The target is an SRPBCC domain-containing protein from Hyphomicrobiales.

Target sequence: MNDTSTGTRAVIVERELPYPPEKIWRALTEPHLIAEWLAKTDFNAVTGHRFTVKIDPQPDRSFVFACEVTAVEPHKVLTYTWNSVGDESGNGLRSTVTWRLTATPTGTLLRMEQSGFAPDRPHFYHGARMGWPQFVTKLEEVLARID

Starting binder sequence: GLSAAERLVRRYADQLEEPLEDLLEFYRARVSDGEAEDEAAERAVEALAESFGFYFAAFTLREAGGEGARFGRELLRLLRRRFRRIVRRFRRRR

Predicted structure:
Amino acid sequence: MNDTSTGTRAVIVERELPYPPEKIWRALTEPHLIAEWLAKTDFNAVTGHRFTVKIDPQPDRSFVFACEVTAVEPHKVLTYTWNSVGDESGNGLRSTVTWRLTATPTGTLLRMEQSGFAPDRPHFYHGARMGWPQFVTKLEEVLARID
Amino acid sequence: GLSAAERLVRRYADQLEEPLEDLLEFYRARVSDGEAEDEAAERAVEALAESFGFYFAAFTLREAGGEGARFGRELLRLLRRRFRRIVRRFRRRR
Repeated sequence: MNDTSTGTRAVIVERELPYPPEKIWRALTEPHLIAEWLAKTDFNAVTGHRFTVKIDPQPDRSFVFACEVTAVEPHKVLTYTWNSVGDESGNGLRSTVTWRLTATPTGTLLRMEQSGFAPDRPHFYHGARMGWPQFVTKLEEVLARID
Repeated sequence: GLSAAERLVRRYADQLEEPLEDLLEFYRARVSDGEAEDEAAERAVEALAESFGFYFAAFTLREAGGEGARFGRELLRLLRRRFRRIVRRFRRRR
């Protein structure tokens, strides 16, 4: 019998970025910047704040995740849940996304982790594992453009 | 020549074996619970394609326009073909 920590997988994306943590934090927390690399959202960096992430890859196709901020350490840690909508049957995604920023001599080590992927629904894990590097690449493009 | 969508499908094709083998476990569980084999196989492929569709939104936003839809259709077609082959091999080896 697996417990949650033993029986789940995580996706991790790490990047050394040549920016101070404060700049990266803006891109992670300001809705108009989040819209450029991830999605339009009503995000607010306040523990307990509930928001949605809606992705519209096609005009007739959208994906919606229900999220709640669970930890905010300004310029260091941002954590929120990342749950599929309408999965009362237990077949949906229940996960946590954690962004960690660690100052380095040349910039910041950015670490994104999405954890809690149940092994009996591996499609969520594999989708995230293939996709988060793409989102993070777009985040880097935003960072290169803004002050 | 190959389109940007076709090049991306080929790139992900090299990475599909592990996800598809994981889906065999998902398929087996559904069949063991009484779901018809063809329905279980199709449900598994559709779930993986849906997850890839979400995460490929970053590609679609970058590429602009119709190539995203073509990428999605080509990827689904490839996933369906490969997973059905995996399921047939599993059935024969039982």

Every structure and outcome here is a computed prediction, and none comes from a laboratory measurement.

## Round 1: Position 68

Gly68, in the binder's third helix, only grazes the target's Gln58. What is mutating glycine 68 to tyrosine likely to do to binding?

It is predicted to enhance binding, and the variant becomes the working design. Tyr68 lies against the target's Pro57, Gln58 and Phe63, probably covering surface that glycine leaves bare. The binder's Arg62 also gains hydrogen bonds to the target backbone at Glu36 and Leu38.

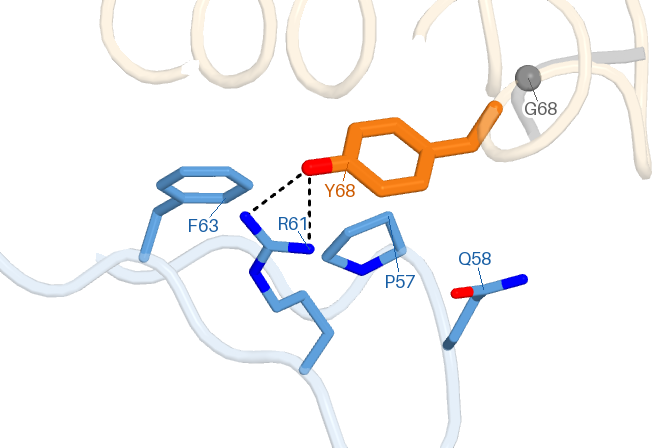
Glycine 68 to tyrosine near target Pro57, Gln58, Arg61 and Phe63, with the old side chain gray, the new orange and target residues blue. Only one of the repeated predictions is pictured each time, with dashes for its possible hydrogen bonds; only those that persist from model to model count as bonds in the text.

## Round 2: Position 54

Phe54, in the binder's second helix, meets the target's Ile55, Phe63, Phe65 and Phe135. Is phenylalanine 54 to isoleucine worth synthesizing for tighter binding?

Probably not: predicted binding is about the same, so the working design stays. Ile54 still reaches the target's Phe63 and Phe65, though Arg62 of the binder loses its hydrogen bonds. A smaller hydrophobic side chain apparently suffices here.

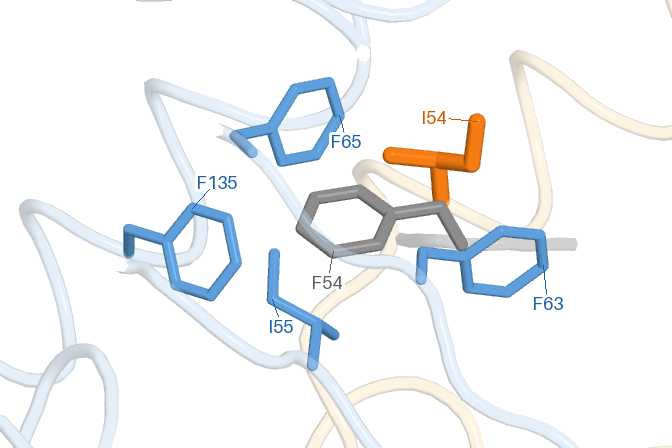
Phenylalanine 54 to isoleucine, with target Ile55, Phe63, Phe65 and Phe135.

## Round 3: Positions 55, 59 and 68

The binder's Tyr55 rests on target Gly127, Ala128, Gly131 and Phe135, its Phe59 on Gln134 and Lys138, and its Tyr68 on Pro57, Gln58 and Phe63. Are tyrosine 55 to glutamine, phenylalanine 59 to tyrosine and tyrosine 68 to asparagine together positive, negative or null for affinity?

Negative, by the prediction, so they are dropped. The binder shifts, and none of the new residues holds a lasting contact. Polar replacements may suit these largely nonpolar surfaces poorly, but no single mutation can be blamed.

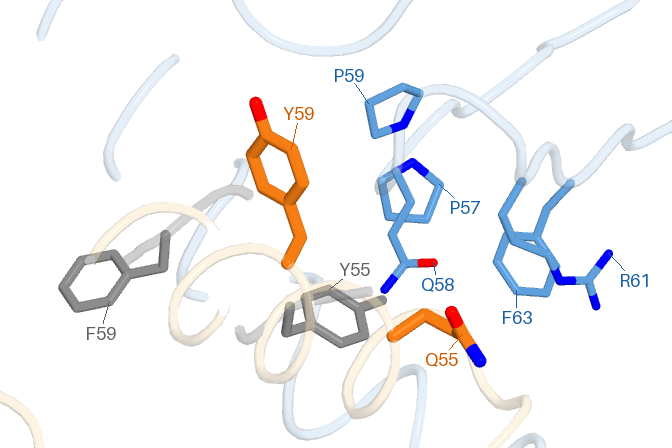
Tyrosine 55 to glutamine and phenylalanine 59 to tyrosine, with target Pro57, Gln58, Arg61 and Phe63.

## Round 4: Position 26

Phe26, in the binder's first helix, leans on the target's Pro122. How is phenylalanine 26 to arginine likely to affect binding?

Predicted binding falls sharply, and the mutation is discarded. The binder can no longer be placed reliably. A flexible, charged side chain is plausibly a poor partner for proline's nonpolar ring.

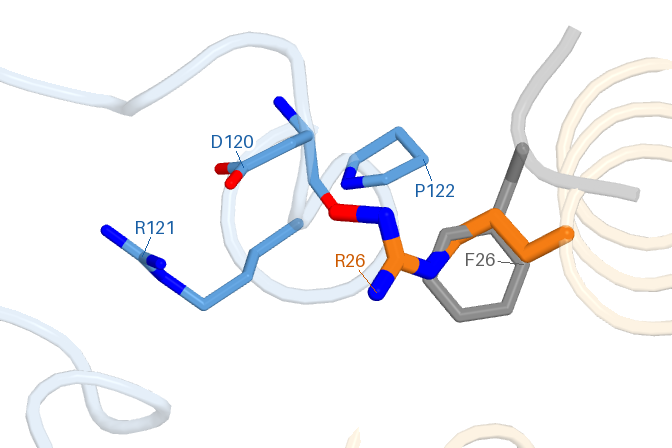
Phenylalanine 26 to arginine, with target Asp120, Arg121 and Pro122.

## Round 5: Positions 26, 53 and 69

Binder Phe26 contacts target Pro122, while binder Gly53 and Ala69 brush target Phe63 and Gln58, respectively. Is a variant combining phenylalanine 26 to lysine, glycine 53 to asparagine and alanine 69 to serine worth making?

No, it is predicted to bind worse. Lys26 hydrogen-bonds to the target's Asp120 backbone and Ser69 to its Gln58, while Asn53 stays marginal. The new bonds may not repay lost packing on target Pro122 and His126.

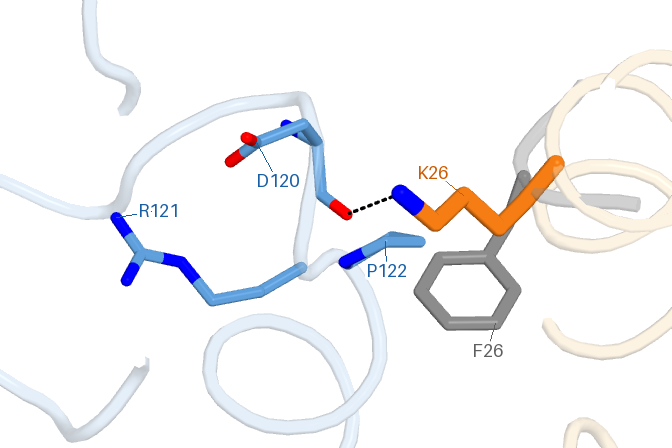
Phenylalanine 26 to lysine, with target Asp120, Arg121 and Pro122.

## Round 6: Position 19

Pro19, in the binder's first helix, sits against the target's His126. How does proline 19 to lysine rate for affinity?

The prediction is strongly negative, with no dependable binding position, so proline stays. Although proline usually disrupts helices, its compact ring may fit His126, or shape this helix, in a way lysine cannot.

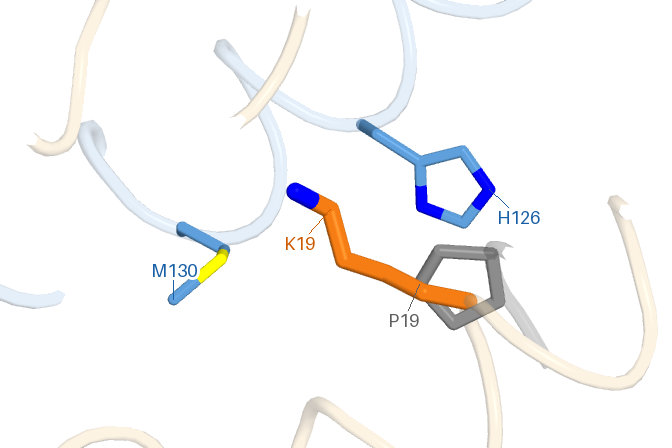
Proline 19 to lysine, with target His126 and Met130.

## Round 7: Positions 22, 55 and 62

The binder's Asp22 forms a salt bridge with target Arg9, hydrogen-bonds to His126 and touches Pro122. Its Tyr55 covers target Gly127, Ala128, Gly131 and Phe135, and its Arg62 bonds to the backbone of Glu36 and Leu38. What are aspartate 22 to glycine, tyrosine 55 to histidine and arginine 62 to glutamate likely to do?

They are predicted to diminish binding greatly and are rejected. Gly22 only skims target Pro122, His55 keeps Gly127 and Ala128, and Glu62 disengages. Losing the polar anchors is a plausible cause, though the effects cannot be separated.

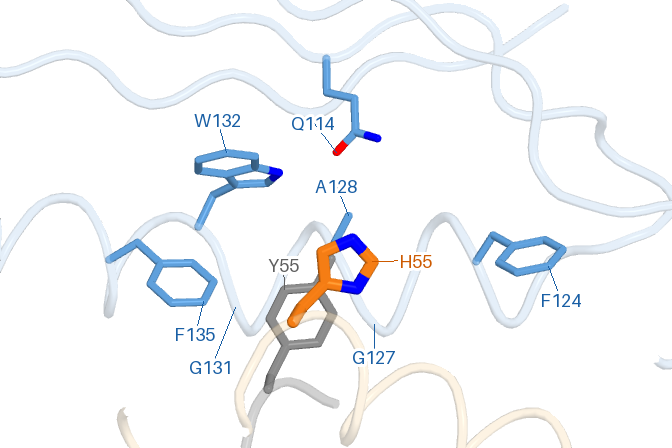
Tyrosine 55 to histidine, with target Phe124, Gly127, Ala128, Gly131 and Phe135.

## Round 8: Position 18

Glu18, in the binder's first helix, touches target His126 and forms a salt bridge with Arg129. Is glutamate 18 to aspartate worth synthesizing?

No, it is predicted to bind far worse, and its placement becomes uncertain. Aspartate keeps the charge but is one carbon shorter and less favorable in helices, so reach or helix stability may be the problem.

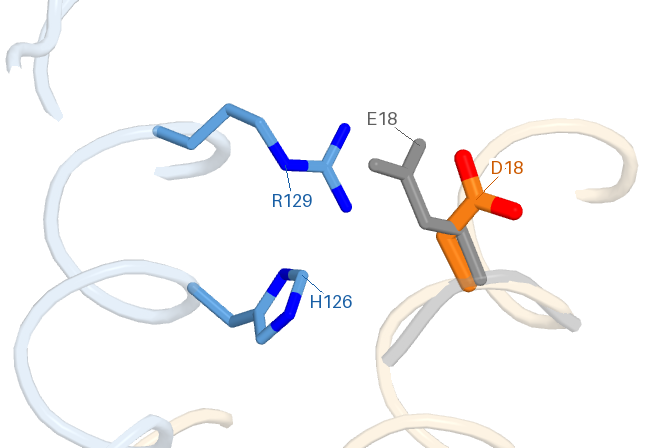
Glutamate 18 to aspartate, with target His126 and Arg129.

## Round 9: Positions 53, 56 and 58

In the binder's second helix, Gly53 grazes target Phe63, Phe56 has no consistent partner, and Ala58 meets target Ile55 and Phe135. How do glycine 53 to glutamine, phenylalanine 56 to glycine and alanine 58 to proline rate?

Positive for predicted affinity, and all three enter the working design. Gln53 hydrogen-bonds to target Arg61, the Gly56 backbone bonds to Gln134, and Pro58 brushes Gln134. The binder's Tyr55 gains a hydrogen bond to target Trp82, and its Arg62 now lies on Ile55 and Phe135. The helix may seat better, but the credit belongs to the set.

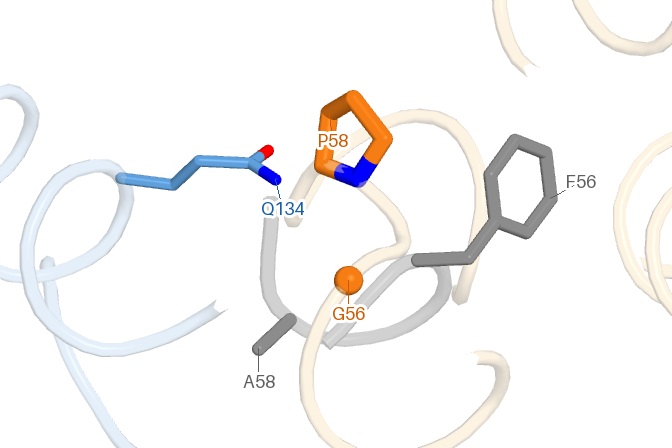
Alanine 58 to proline and phenylalanine 56 to glycine, with target Gln134.

## Round 10: Positions 18, 47 and 50

Binder Glu18 engages target His126 and Arg129, binder Ala47 touches His123, and binder Glu50 touches Phe63. What are glutamate 18 to tyrosine, alanine 47 to histidine and glutamate 50 to valine likely to do?

Predicted binding drops steeply, so none is kept. No convincing complex emerges. Replacing Glu18 is a suspect, given round 8, but the other mutations may contribute.

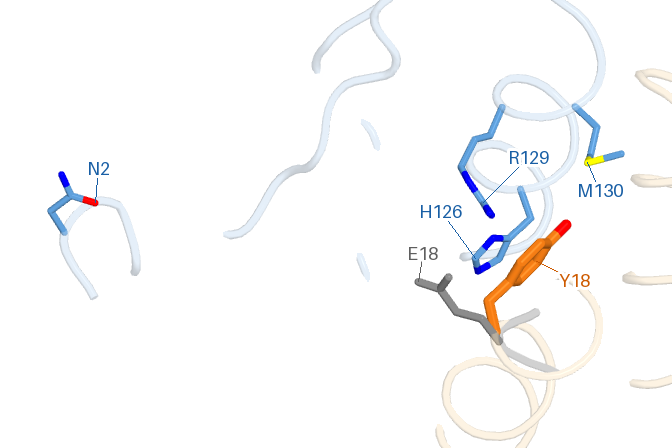
Glutamate 18 to tyrosine, with target His126, Arg129 and Met130.

## Round 11: Position 52

Phe52, in the binder's second helix, lies across target His126, Gly127 and Met130. Is phenylalanine 52 to tryptophan worth making?

No, weaker binding is predicted. Trp52 keeps Met130 and hydrogen-bonds to the His126 backbone, but the binder's Gly56 and Arg62 lose contacts. The larger ring may be too bulky against this target helix.

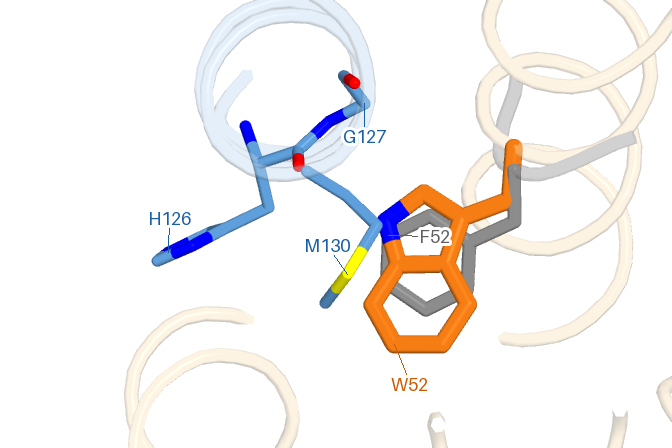
Phenylalanine 52 to tryptophan, with target His126, Gly127 and Met130.

## Round 12: Positions 12, 62 and 69

The binder's Tyr12 touches target Met130 and hydrogen-bonds to Gln134, its Arg62 rests on Ile55 and Phe135, and its Ala69 grazes Gln58. How do tyrosine 12 to phenylalanine, arginine 62 to methionine and alanine 69 to asparagine rate?

Null for predicted affinity, leaving the working design unchanged. Phe12 retains target Met130, Met62 disengages and Asn69 remains peripheral. New packing by the binder's Pro58 and Phe59, on target Phe135 and Gln134, may offset the losses.

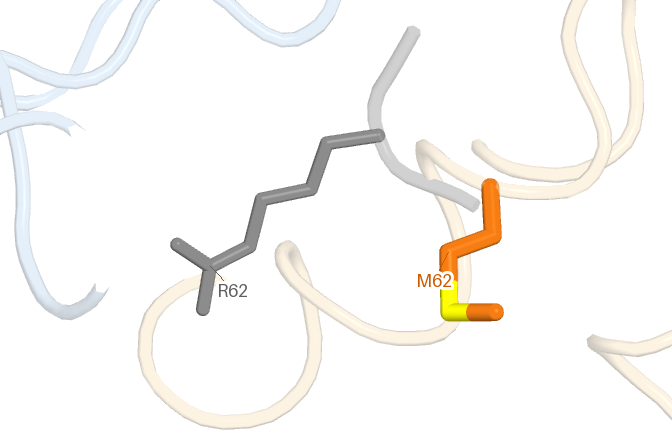
Arginine 62 to methionine, with no target residue close enough to draw.

## Round 13: Positions 26, 48 and 53

The binder's Phe26 and Leu48 contact target Pro122 and His123, respectively, and its Gln53 hydrogen-bonds to Arg61. What are phenylalanine 26 to methionine, leucine 48 to arginine and glutamine 53 to methionine likely to do?

They are predicted to weaken binding severely and are set aside. With no reliable placement, the contacts cannot identify a cause, though arginine would bring charge to a spot that held a hydrophobic residue.

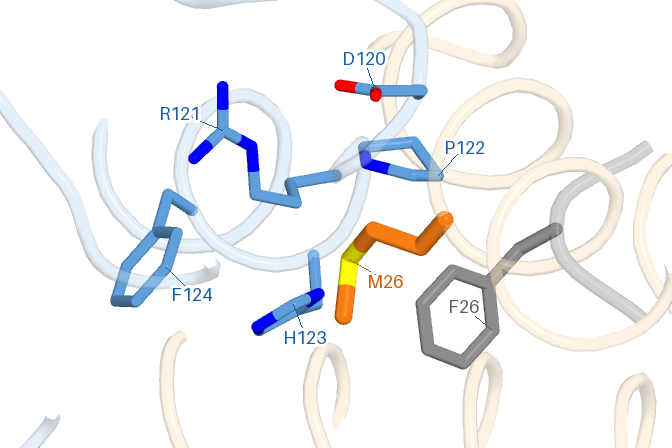
Phenylalanine 26 to methionine, with target Asp120, Arg121, Pro122, His123 and Phe124.

## Round 14: Positions 30, 52 and 55

The binder's Arg30 has no regular target contact. Its Phe52 covers target His126, Gly127 and Met130, and its Tyr55 contacts Phe65, Trp82, Gly127 and Ala128. Are arginine 30 to glutamine, phenylalanine 52 to leucine and tyrosine 55 to glycine worth synthesizing together?

Yes, predicted binding improves greatly, and this becomes the working design. Gln30 remains unengaged, Leu52 keeps target His126 and Met130, and Gly55 skims Gly131 and Gln134. The binder shifts: its Leu8 reaches target Gln134, its Tyr12 bonds to the Met130 backbone and its Phe54 meets Gly131, while its Glu18 loses the salt bridge. Shedding bulk may allow a closer fit, though no mutation is tested alone.

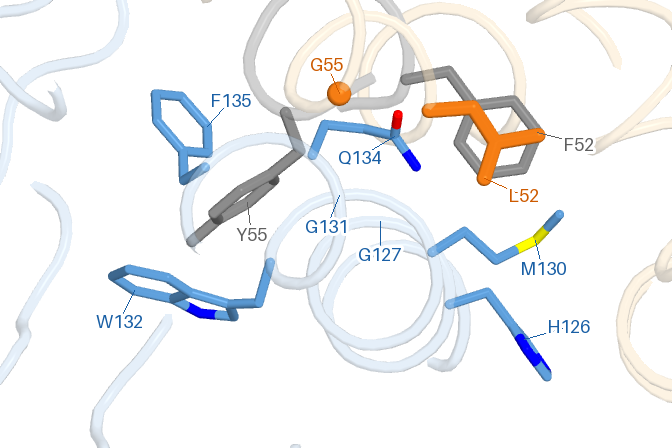
Tyrosine 55 to glycine and phenylalanine 52 to leucine, with target His126, Gly127, Met130, Gly131 and Gln134.

## Round 15: Positions 26, 47 and 68

The binder's Phe26 now only brushes target Asp120 and His123, its Ala47 touches His123, and its Tyr68 rests on Pro57, Gln58 and Arg61. How do phenylalanine 26 to valine, alanine 47 to leucine and tyrosine 68 to lysine rate?

Null for predicted affinity, so they are not adopted. The binder shifts, with Val26 on target Pro122, Leu47 on His123 and Lys68 hardly reaching Gln58. Gains along the binder's second helix may balance losses along its first.

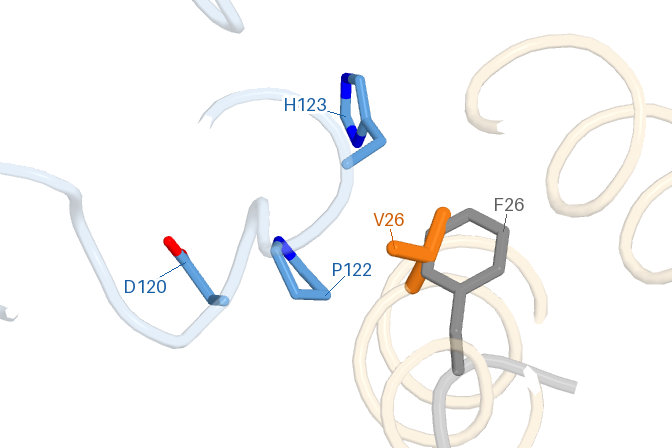
Phenylalanine 26 to valine, with target Asp120, Pro122 and His123.

## Round 16: Position 59

Phe59, in the binder's second helix, currently makes no sustained target contact. What is phenylalanine 59 to asparagine likely to do?

It is predicted to diminish binding sharply, so phenylalanine stays. Asn59 grazes target Gln134, while the binder's Leu8, Tyr12 and Leu52 lose contacts. Direct contacts at 59 do not explain this; the ring may support the binder's own fold.

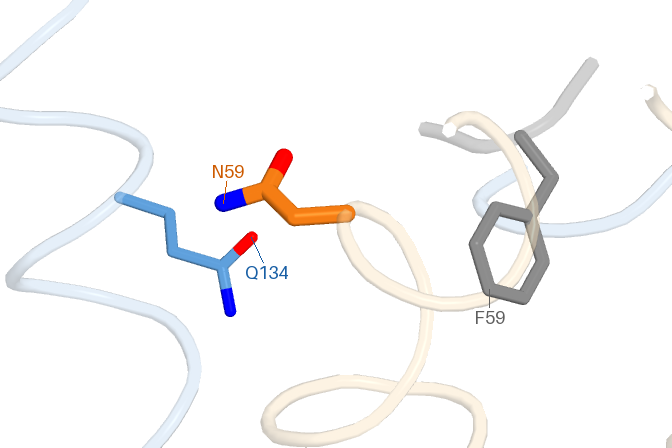
Phenylalanine 59 to asparagine, with target Gln134.

The best design overall comes from round 14 and carries the mutations of rounds 1, 9 and 14. Its modelled interface is confident, and its predicted binding far exceeds the starting design's.

Final binder sequence: GLSAAERLVRRYADQLEEPLEDLLEFYRAQVSDGEAEDEAAERAVEALAESLQFGGAPFTLREAGGEYARFGRELLRLLRRRFRRIVRRFRRRR

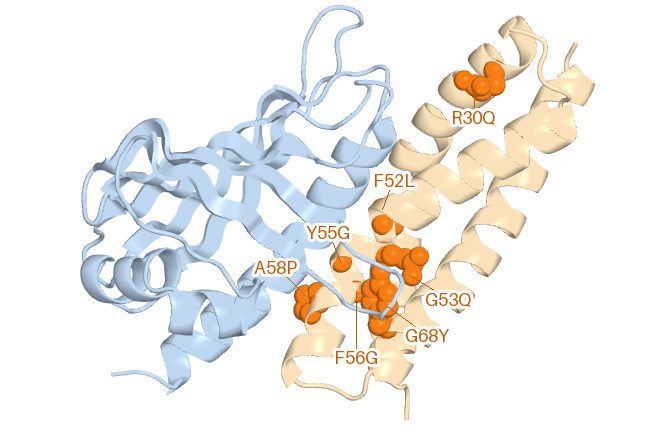
The final complex, with the target pale blue, the binder pale orange and side chains that differ from the start as orange spheres.

The predictions favor a binder that lies along the target helix from Pro122 to Lys138. On the binder's first helix, they favor Glu18 and compact Pro19 against target His126, acidic Asp22 toward Arg9, and an aromatic residue at 12 against Met130. On its second helix, Ala47, Leu48 and Ser51 meet target His123, while a hydrophobic residue at 54 fills the aromatic patch around Phe63. Leucine at 52, glycines at 55 and 56 and proline at 58 are favored, but only as parts of combined changes. Binder Tyr68 usefully covers the target's Pro57–Gln58 loop, though a variant with lysine there holds level.

The predictions argue against shortening binder Glu18, lysine at 19, positive charge at 26, tryptophan at 52 and asparagine at 59. Overall, they favor a close fit over added bulk or extra hydrogen bonds.